# Tuning a minibinder against a Sulfobacillus ArsR regulator

The starting design was a helical minibinder of 94 residues, set against an ArsR family transcriptional regulator from Sulfobacillus. Every structure and binding effect described here was computed, not measured.

Target sequence: MTTEEVSILFKALSDQTRLRMVTLLSRREYCNCEFVSIFGISQPAISRHIARLKEARLIHERRPGQWIYYSLNPSTWDRLPSFSQILEDLGQHDAVILRTVDQAPGCPVPDHERH

Starting binder: QSEEDVEDLIDDAYMLKQNMMSSEEARREAREKLKDEEDKRKFEKLAKEYAKLMEKAEELADDEEEELKKVEKAIDEKYKEIKRLLEEILRRLR

Predicted starting complex, target first:
Amino acid sequence: MTTEEVSILFKALSDQTRLRMVTLLSRREYCNCEFVSIFGISQPAISRHIARLKEARLIHERRPGQWIYYSLNPSTWDRLPSFSQILEDLGQHDAVILRTVDQAPGCPVPDHERH
Amino acid sequence: QSEEDVEDLIDDAYMLKQNMMSSEEARREAREKLKDEEDKRKFEKLAKEYAKLMEKAEELADDEEEELKKVEKAIDEKYKEIKRLLEEILRRLR
């Protein structure tokens, strides 16, 4: 990876929430609603973070049925094995990540299906 | 006008609010499912305004928290407008 490409990635990951998002995504896929629940911030705030990660090509989205799921983009992360090791370390020590692993919520269903 | 179709659009509005459905997809569903041309135009306008507010939120810098809160309130109000429109349509059918 070039210095310019790495600089773009670091700018995207300079935010604690986005750094935690990619750490969680290194373990499994998450939907947008799960991130809202995990971080306790608004849906537009989560969407802003997602946009930054997508712009840096750090994550992919897929839409099975009516849900949007995010995962790490392997074409980027396979080129960054040392940084992937940092995510593993964060996943073992970060209090927010640890609480999330113990209490991972599911995505909500539409209102009429919940009734 | 089918009540089931309007109820589906209410679910779509919730999915839009959860960022699980795009504005373009929600608008396409409304054009297919709503029968009244004025209802279609109202929904189209509101959904486009919603999308513009979401774009604004997505473009804000990390240090623009006050502006983000203002945009969040506007997004929430726009969702309520969409939901209110659909509920009014449903009430006319019942």
């Amino acid at each position: 990876m070039t210095t310019e490409e790495v600089s773009i990635l670091f700018k995207a990951l300079s935010d604690q929430t986005r750094l935690r998002m990619v750490t969680l995504l290194s373990r499994r896929e998450y939907c947008n609603c799960e991130f809202v629940s995990i971080f306790g911030i608004s849906q537009p705030a989560i969407s802003r973070h997602i946009a930054r990660l997508k712009e840096a090509r750090l994550i992919h989205e897929r839409r099975p049925g009516q849900w949007i799921y995010y995962s790490l983009n392997p074409s980027t992360w396979d080129r960054l094995p040392s940084f992937s090791q940092i995510l593993e370390d964060l996943g073992q020590h970060d209090a927010v990540i640890l609480r999330t692993v113990d209490q991972a919520p599911g995505c909500p269903v539409p209102d009429h299906e919940r009734h | 006008q089918s009540e089931e179709d309007v109820e589906d659009l209410i679910d779509d509005a919730y999915m839009l609010k959860q960022n699980m459905m795009s504005s373009e997809e929600a608008r396409r569903e409304a054009r297919e499912k709503l029968k009244d041309e004025e209802d279609k135009r109202k929904f189209e306008k509101l959904a486009k305004e919603y999308a513009k507010l979401m774009e604004k939120a997505e473009e804000l810098a990390d240090d623009e928290e006050e502006e983000l809160k203002k945009v969040e309130k506007a997004i929430d109000e726009k969702y309520k407008e969409i939901k209110r429109l659909l509920e009014e349509i449903l009430r006319r059918l019942r």

In the binder's first helix, D11 lay against target P110 and H112, and M15 against target Q66 and W67. The following loop reached target Q43, S47 and W67. From the third and fourth helices, M54, L68, E72 and I75 gathered around target S42, P44 and A45, while E58 rested on target S47 and A51. Between those helices, binder D62 formed salt bridges with target R18 and R48.

All mutations were in the binder, and each mutant was compared with its parent, the best design up to that point.

## K17Q and D62K

When K17Q and D62K were introduced into the parent, predicted binding was greatly weakened. Binder K17 had only grazed target Q43, whereas D62 had paired with two target arginines. The mutant could not be placed reliably. A lysine facing those arginines would plausibly be repelled, although the effects of the two mutations could not be separated.

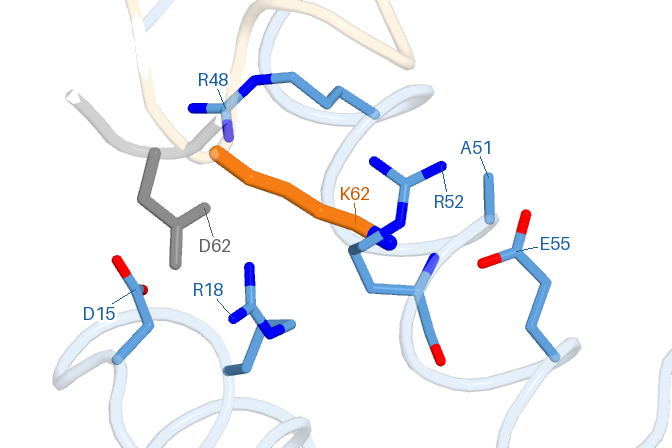
D62K laid onto the parent's pose, with the old side chain in gray, the new one in orange and target residues, including D15, R18 and R48, in blue. In every panel, a dashed line is a polar contact in that particular model; the discussion ignores those that don't recur across predictions.

## E59Y and D62E

According to the prediction, E59Y with D62E made the binder worse at holding the target. Binder E59 had made only marginal contact with target R52, and the mutant's position was uncertain. Glutamate kept the charge at 62, but its extra length may have suited the salt bridges poorly. The tyrosine could also have been responsible.

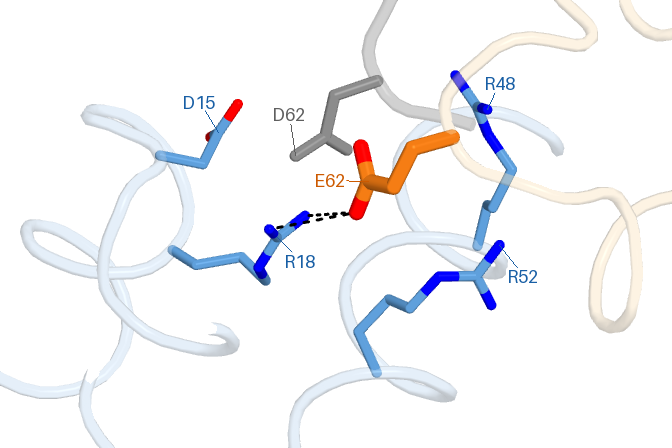
D62E with target D15, R18, R48 and R52.

## M21I

Next to the parent, the M21I mutant was predicted to bind about equally well. This loop residue brushed target I68 as methionine and target Q66 as isoleucine, so it probably contributed little in either form. Elsewhere, binder D12 gained a hydrogen bond to target Q66 and binder M54 met target Q43, with no clear benefit. The starting design remained the parent.

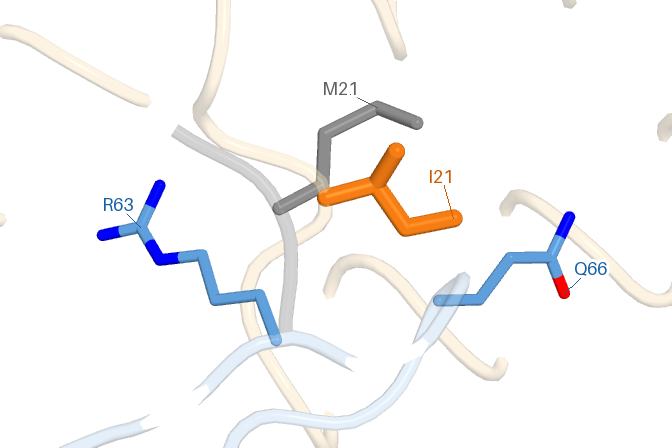
M21I with target R63 and Q66.

## E58W

Following E58W, the target was expected to be bound far worse than by the parent. Binder E58 had fitted against target S47 and A51, with a backbone hydrogen bond to R52. No dependable arrangement emerged with tryptophan, whose double ring may have been too bulky for a spot so close to the target helix.

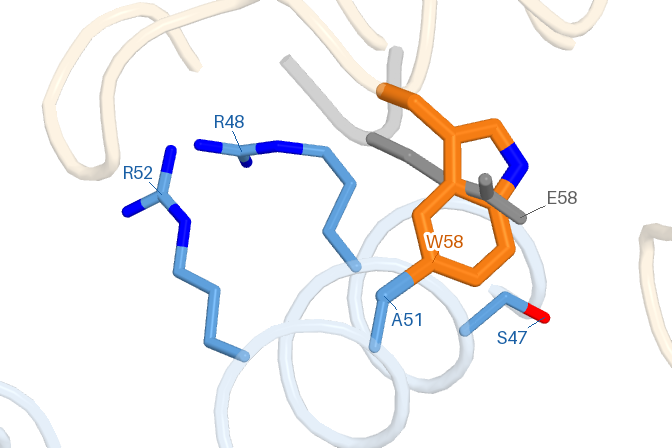
E58W with target S47, R48, A51 and R52.

## L68V

In terms of modelled binding, L68V made the binder inferior to the parent. The leucine had reached from the fourth helix to target A45, and the mutant had no well-defined placement. Alanine offers only a methyl group, so the shorter valine may have been unable to close the gap.

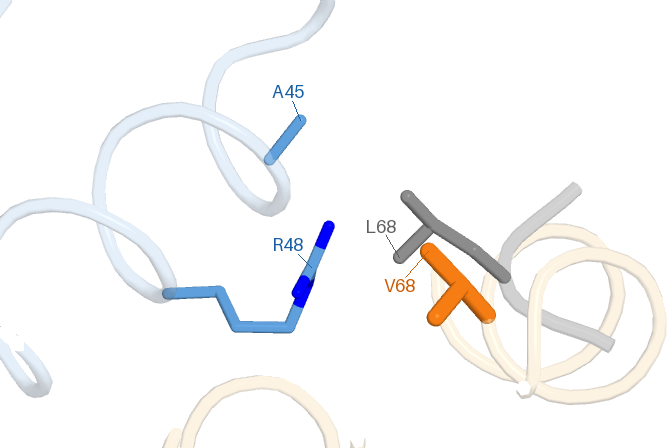
L68V with target A45 and R48.

## D62F

In silico, D62F sharply lowered affinity for the target. The mutant's contacts could not be trusted, but phenylalanine cannot form the salt bridges that aspartate had made with target R18 and R48. This single mutation suggested that the acid was valuable, despite the like charge of target D15 nearby.

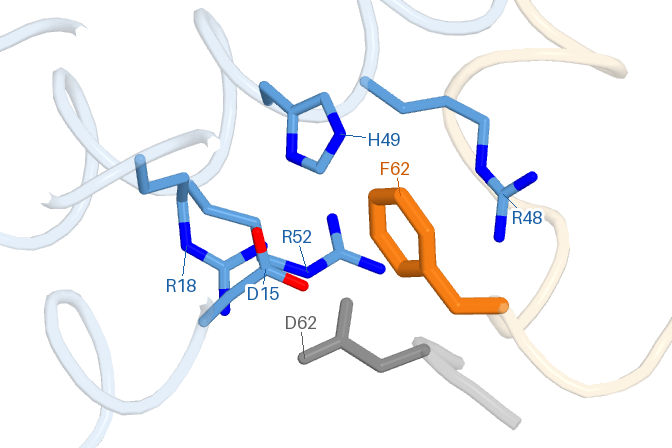
D62F with target D15, R18, R48, H49 and R52.

## M20L

Introducing M20L improved predicted binding. The methionine had leaned on target W67, yet the leucine found no consistent partner, so local contacts did not explain the gain. The binder shifted as well: its Y14 met target C33 and its K17 settled against target Q43, while its N19 stopped resting on Q43. The benefit may have come from that repositioning. M20L was carried forward.

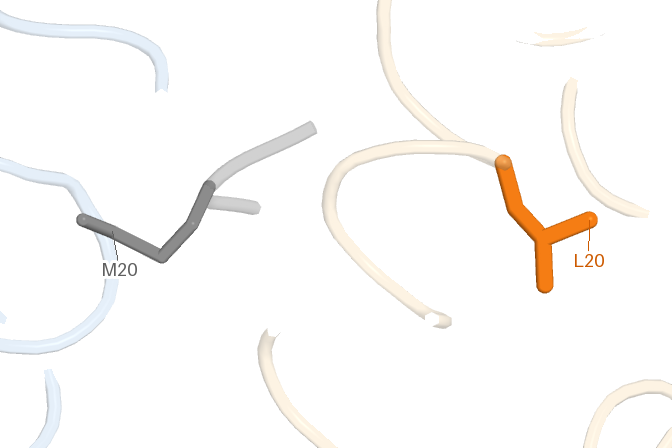
M20L, with the old binder laid onto the new pose and no target residue near enough to draw.

## Q18S and M54R

The prediction was that Q18S with M54R made the binder far worse at holding the target. In the new parent, binder Q18 lay against target W67 and I68, and M54 covered target P44. The mutant found no convincing fit. Serine may have been too small, or a charged arginine unsuited to the nonpolar proline ring, or both.

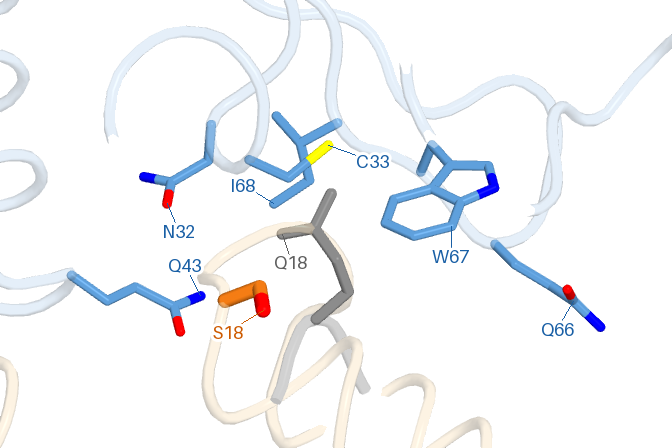
Q18S laid onto the parent's pose, with target residues including Q43, W67 and I68.

## K17I and L60I

Compared with the parent, the mutant carrying K17I and L60I bound far worse in the model. Binder K17 had contacted target Q43, and L60 had made a backbone hydrogen bond to target R52. The new contacts were unresolved. Isoleucine branches close to the backbone and might have disturbed either the first helix or the loop at 60.

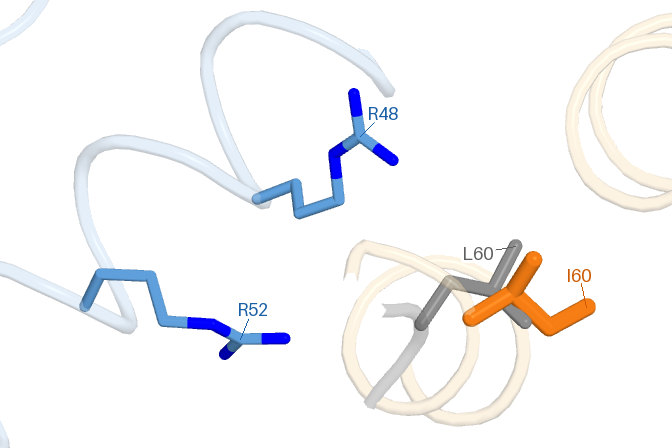
L60I laid onto the parent's pose, with target R48 and R52.

## L68A

After L68A, the binder was expected to hold the target less well than the parent did. Binder L68 had still rested on target A45, and the alanine mutant could not be positioned with confidence. Together with the valine result, this suggested that the site needed leucine's reach.

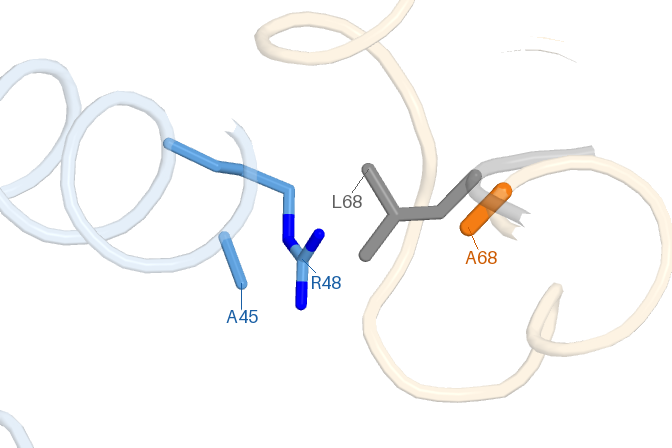
L68A with target A45 and R48.

## N19G

For predicted binding, N19G made the binder far superior to the parent. The asparagine had only skimmed target Q66, and glycine lay just as lightly against target N32, Q43 and I68. The larger changes came as the binder shifted. Its L20 met target C31, its M15 reached target P108, and its D12 formed a salt bridge with target R114. In exchange, binder Y14, M15 and K17 gave up their packing against target C33, Q66 and Q43, respectively.

Glycine has no side chain and allows unusual backbone angles, which may have let the loop seat its neighboring leucine. This mutant, carrying N19G and M20L, became the parent.

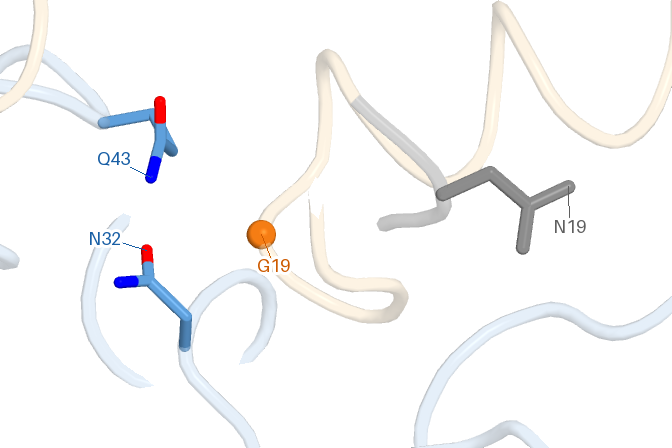
N19G, with the old binder laid onto the new pose beside target N32 and Q43.

## M21I alongside G19 and L20

In silico, M21I made little difference to this parent's affinity. Binder M21 now lay against target Q66 and W67, and isoleucine kept only the Q66 contact. The position seemed to accept either nonpolar side chain, and the parent was retained.

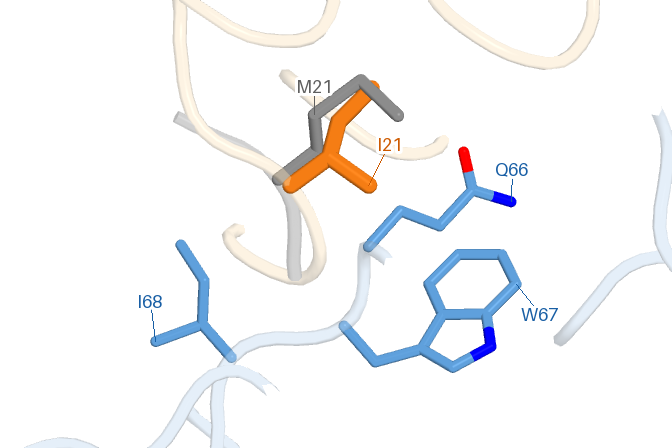
M21I with target Q66, W67 and I68.

## L20W

When L20W was introduced, computed binding was much weaker. In the parent, binder L20 nestled among target C31, C33, C107 and P108, and its backbone hydrogen-bonded to that of target I68. Tryptophan touched C33, W67 and P108 but lost C31, C107 and the hydrogen bond. Binder M15 and M21 also lost contacts, although D11 gained packing against target H112. The large ring probably kept the loop from seating fully.

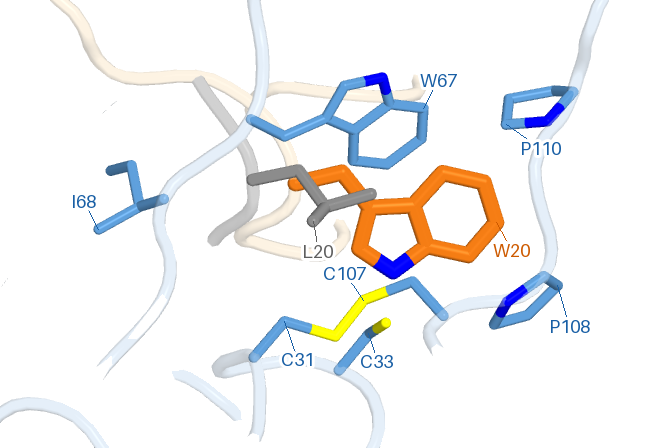
L20W with target residues including C31, C33, W67, I68, C107 and P108.

## L20I

According to the prediction, L20I made the binder far worse at holding the target. Isoleucine contacted only target C33 and W67, the backbone bond to I68 disappeared, and binder M21 came away from target W67. Since leucine and isoleucine are the same size, the site appeared to select for shape, down to where the side chain branched.

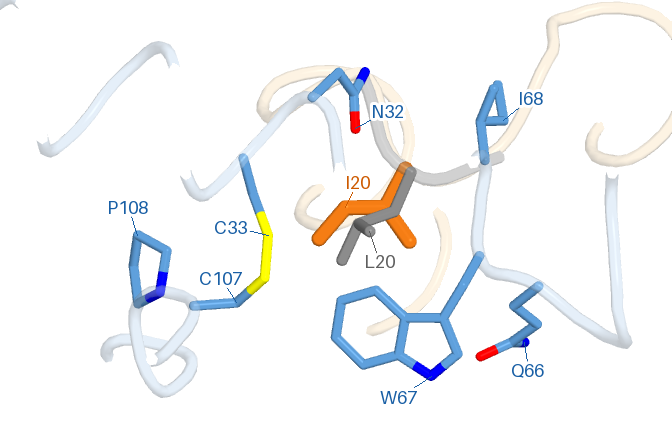
L20I with target residues including C33, W67, I68 and C107.

## D11Q

Next to the parent, the D11Q mutant was predicted to bind about as well. Binder D11 had touched target P110 and hydrogen-bonded to H112. Glutamine made no lasting contact, and binder M15 lost target P108 and P110. The lack of a clear penalty suggested that these contacts contributed little. D11Q was not kept.

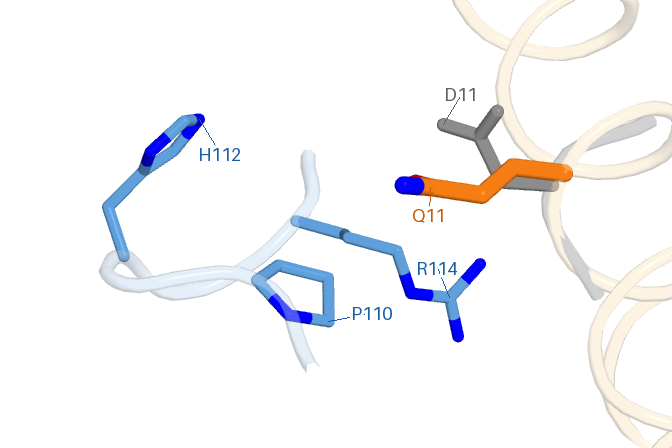
D11Q with target P110, H112 and R114.

## M21I and E25W

Following M21I and E25W together, the target was expected to be bound better than by the parent. Binder I21 kept methionine's contacts with target Q66 and W67. In the second helix, E25 had touched target Q66, and W25 covered both G65 and Q66, while binder M15 lost target P108.

Glycine leaves its backbone exposed, offering a surface that can suit a flat aromatic ring. Since M21I alone had been neutral in this parent, the gain probably came from the tryptophan, perhaps with help from the isoleucine. Both mutations were carried forward.

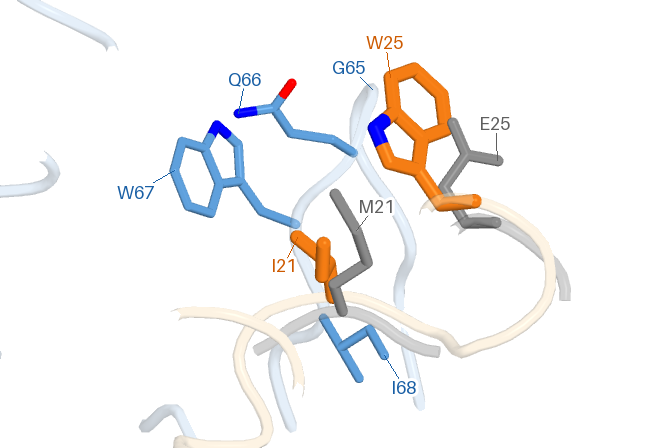
M21I and E25W with target G65, Q66, W67 and I68.

## K17Y

In terms of modelled binding, K17Y made the binder far inferior to the parent. Binder K17 had only a glancing contact with target Q43, and the mutant gave no reliable complex, so the contacts did not explain the loss. The result did raise the possibility that replacing K17 had also hurt the earlier double mutants containing K17Q and K17I.

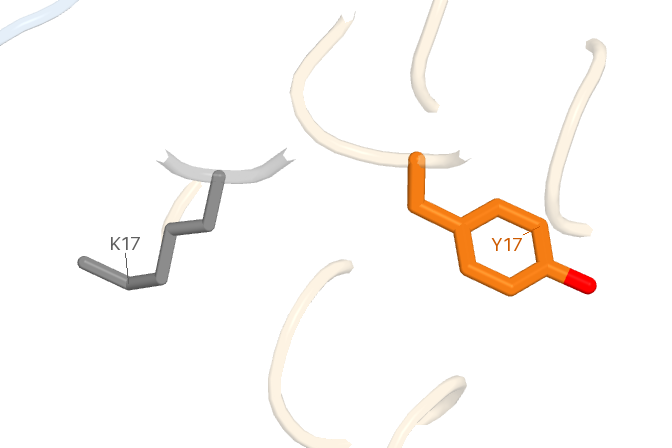
K17Y laid onto the parent's pose, with no target residue near enough to draw.

## Y50R

In silico, Y50R left affinity essentially unchanged. Tyrosine and arginine alike scarcely reached target Q43 from the third helix, consistent with a tolerant position at the rim. Target R48 gained a contact with binder E58 and lost its salt bridge with binder E65. The mutation was not kept.

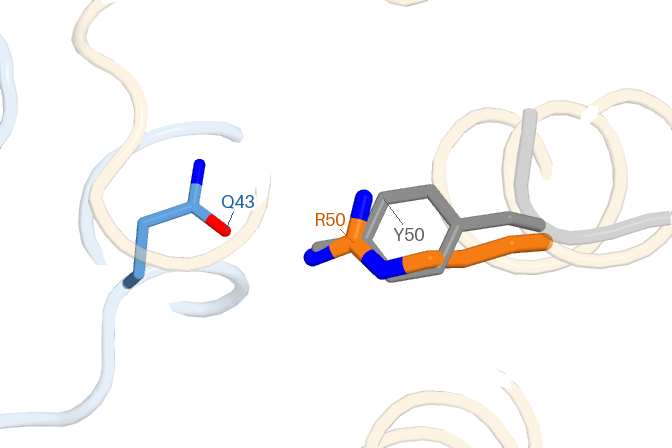
Y50R with target Q43.

## The final design

The best design overall carried N19G, M20L, M21I and E25W. It was predicted to bind far better than the start, and its interface was modelled with confidence.

Final binder: QSEEDVEDLIDDAYMLKQGLISSEWARREAREKLKDEEDKRKFEKLAKEYAKLMEKAEELADDEEEELKKVEKAIDEKYKEIKRLLEEILRRLR

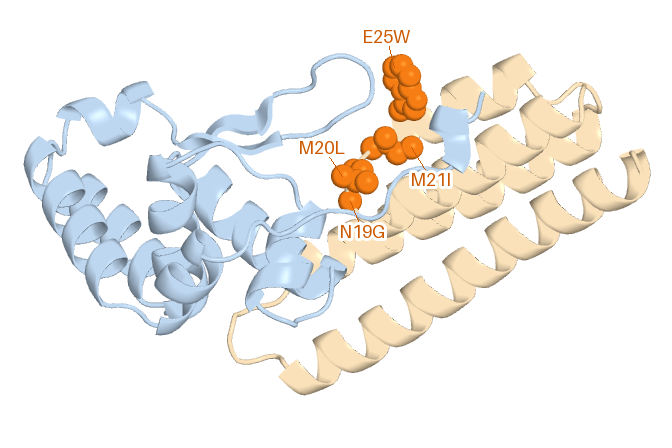
The whole final complex, with the target in pale blue, the binder in pale orange and the side chains that differ from the start as orange spheres.

## What this target wants from a binder

The predictions favored a closely fitted loop after the binder's first helix. Glycine at 19 appeared to let leucine at 20 settle among target C31, C33, W67 and C107 and pair its backbone with target I68. Nearby, they favored a nonpolar residue at binder position 21 and, with isoleucine there, tryptophan at 25 over target G65 and Q66.

Across the rest of the interface, they favored aspartate at binder position 62 facing target R18, a leucine at 68 long enough to reach target A45, and glutamate over tryptophan at 58. Binder M54, E72 and I75 surrounded target P44, and E65 paired with target R48, though none of these was tested alone.

The changes to avoid, by these predictions, were extra bulk or branching next to the backbone at binder position 20, a large ring at 58, loss of the acid at 62 and shorter side chains at 68. Lysine at 17 also looked worth keeping, for reasons the contacts left open. Positions 11 and 50 each tolerated the one substitution tried.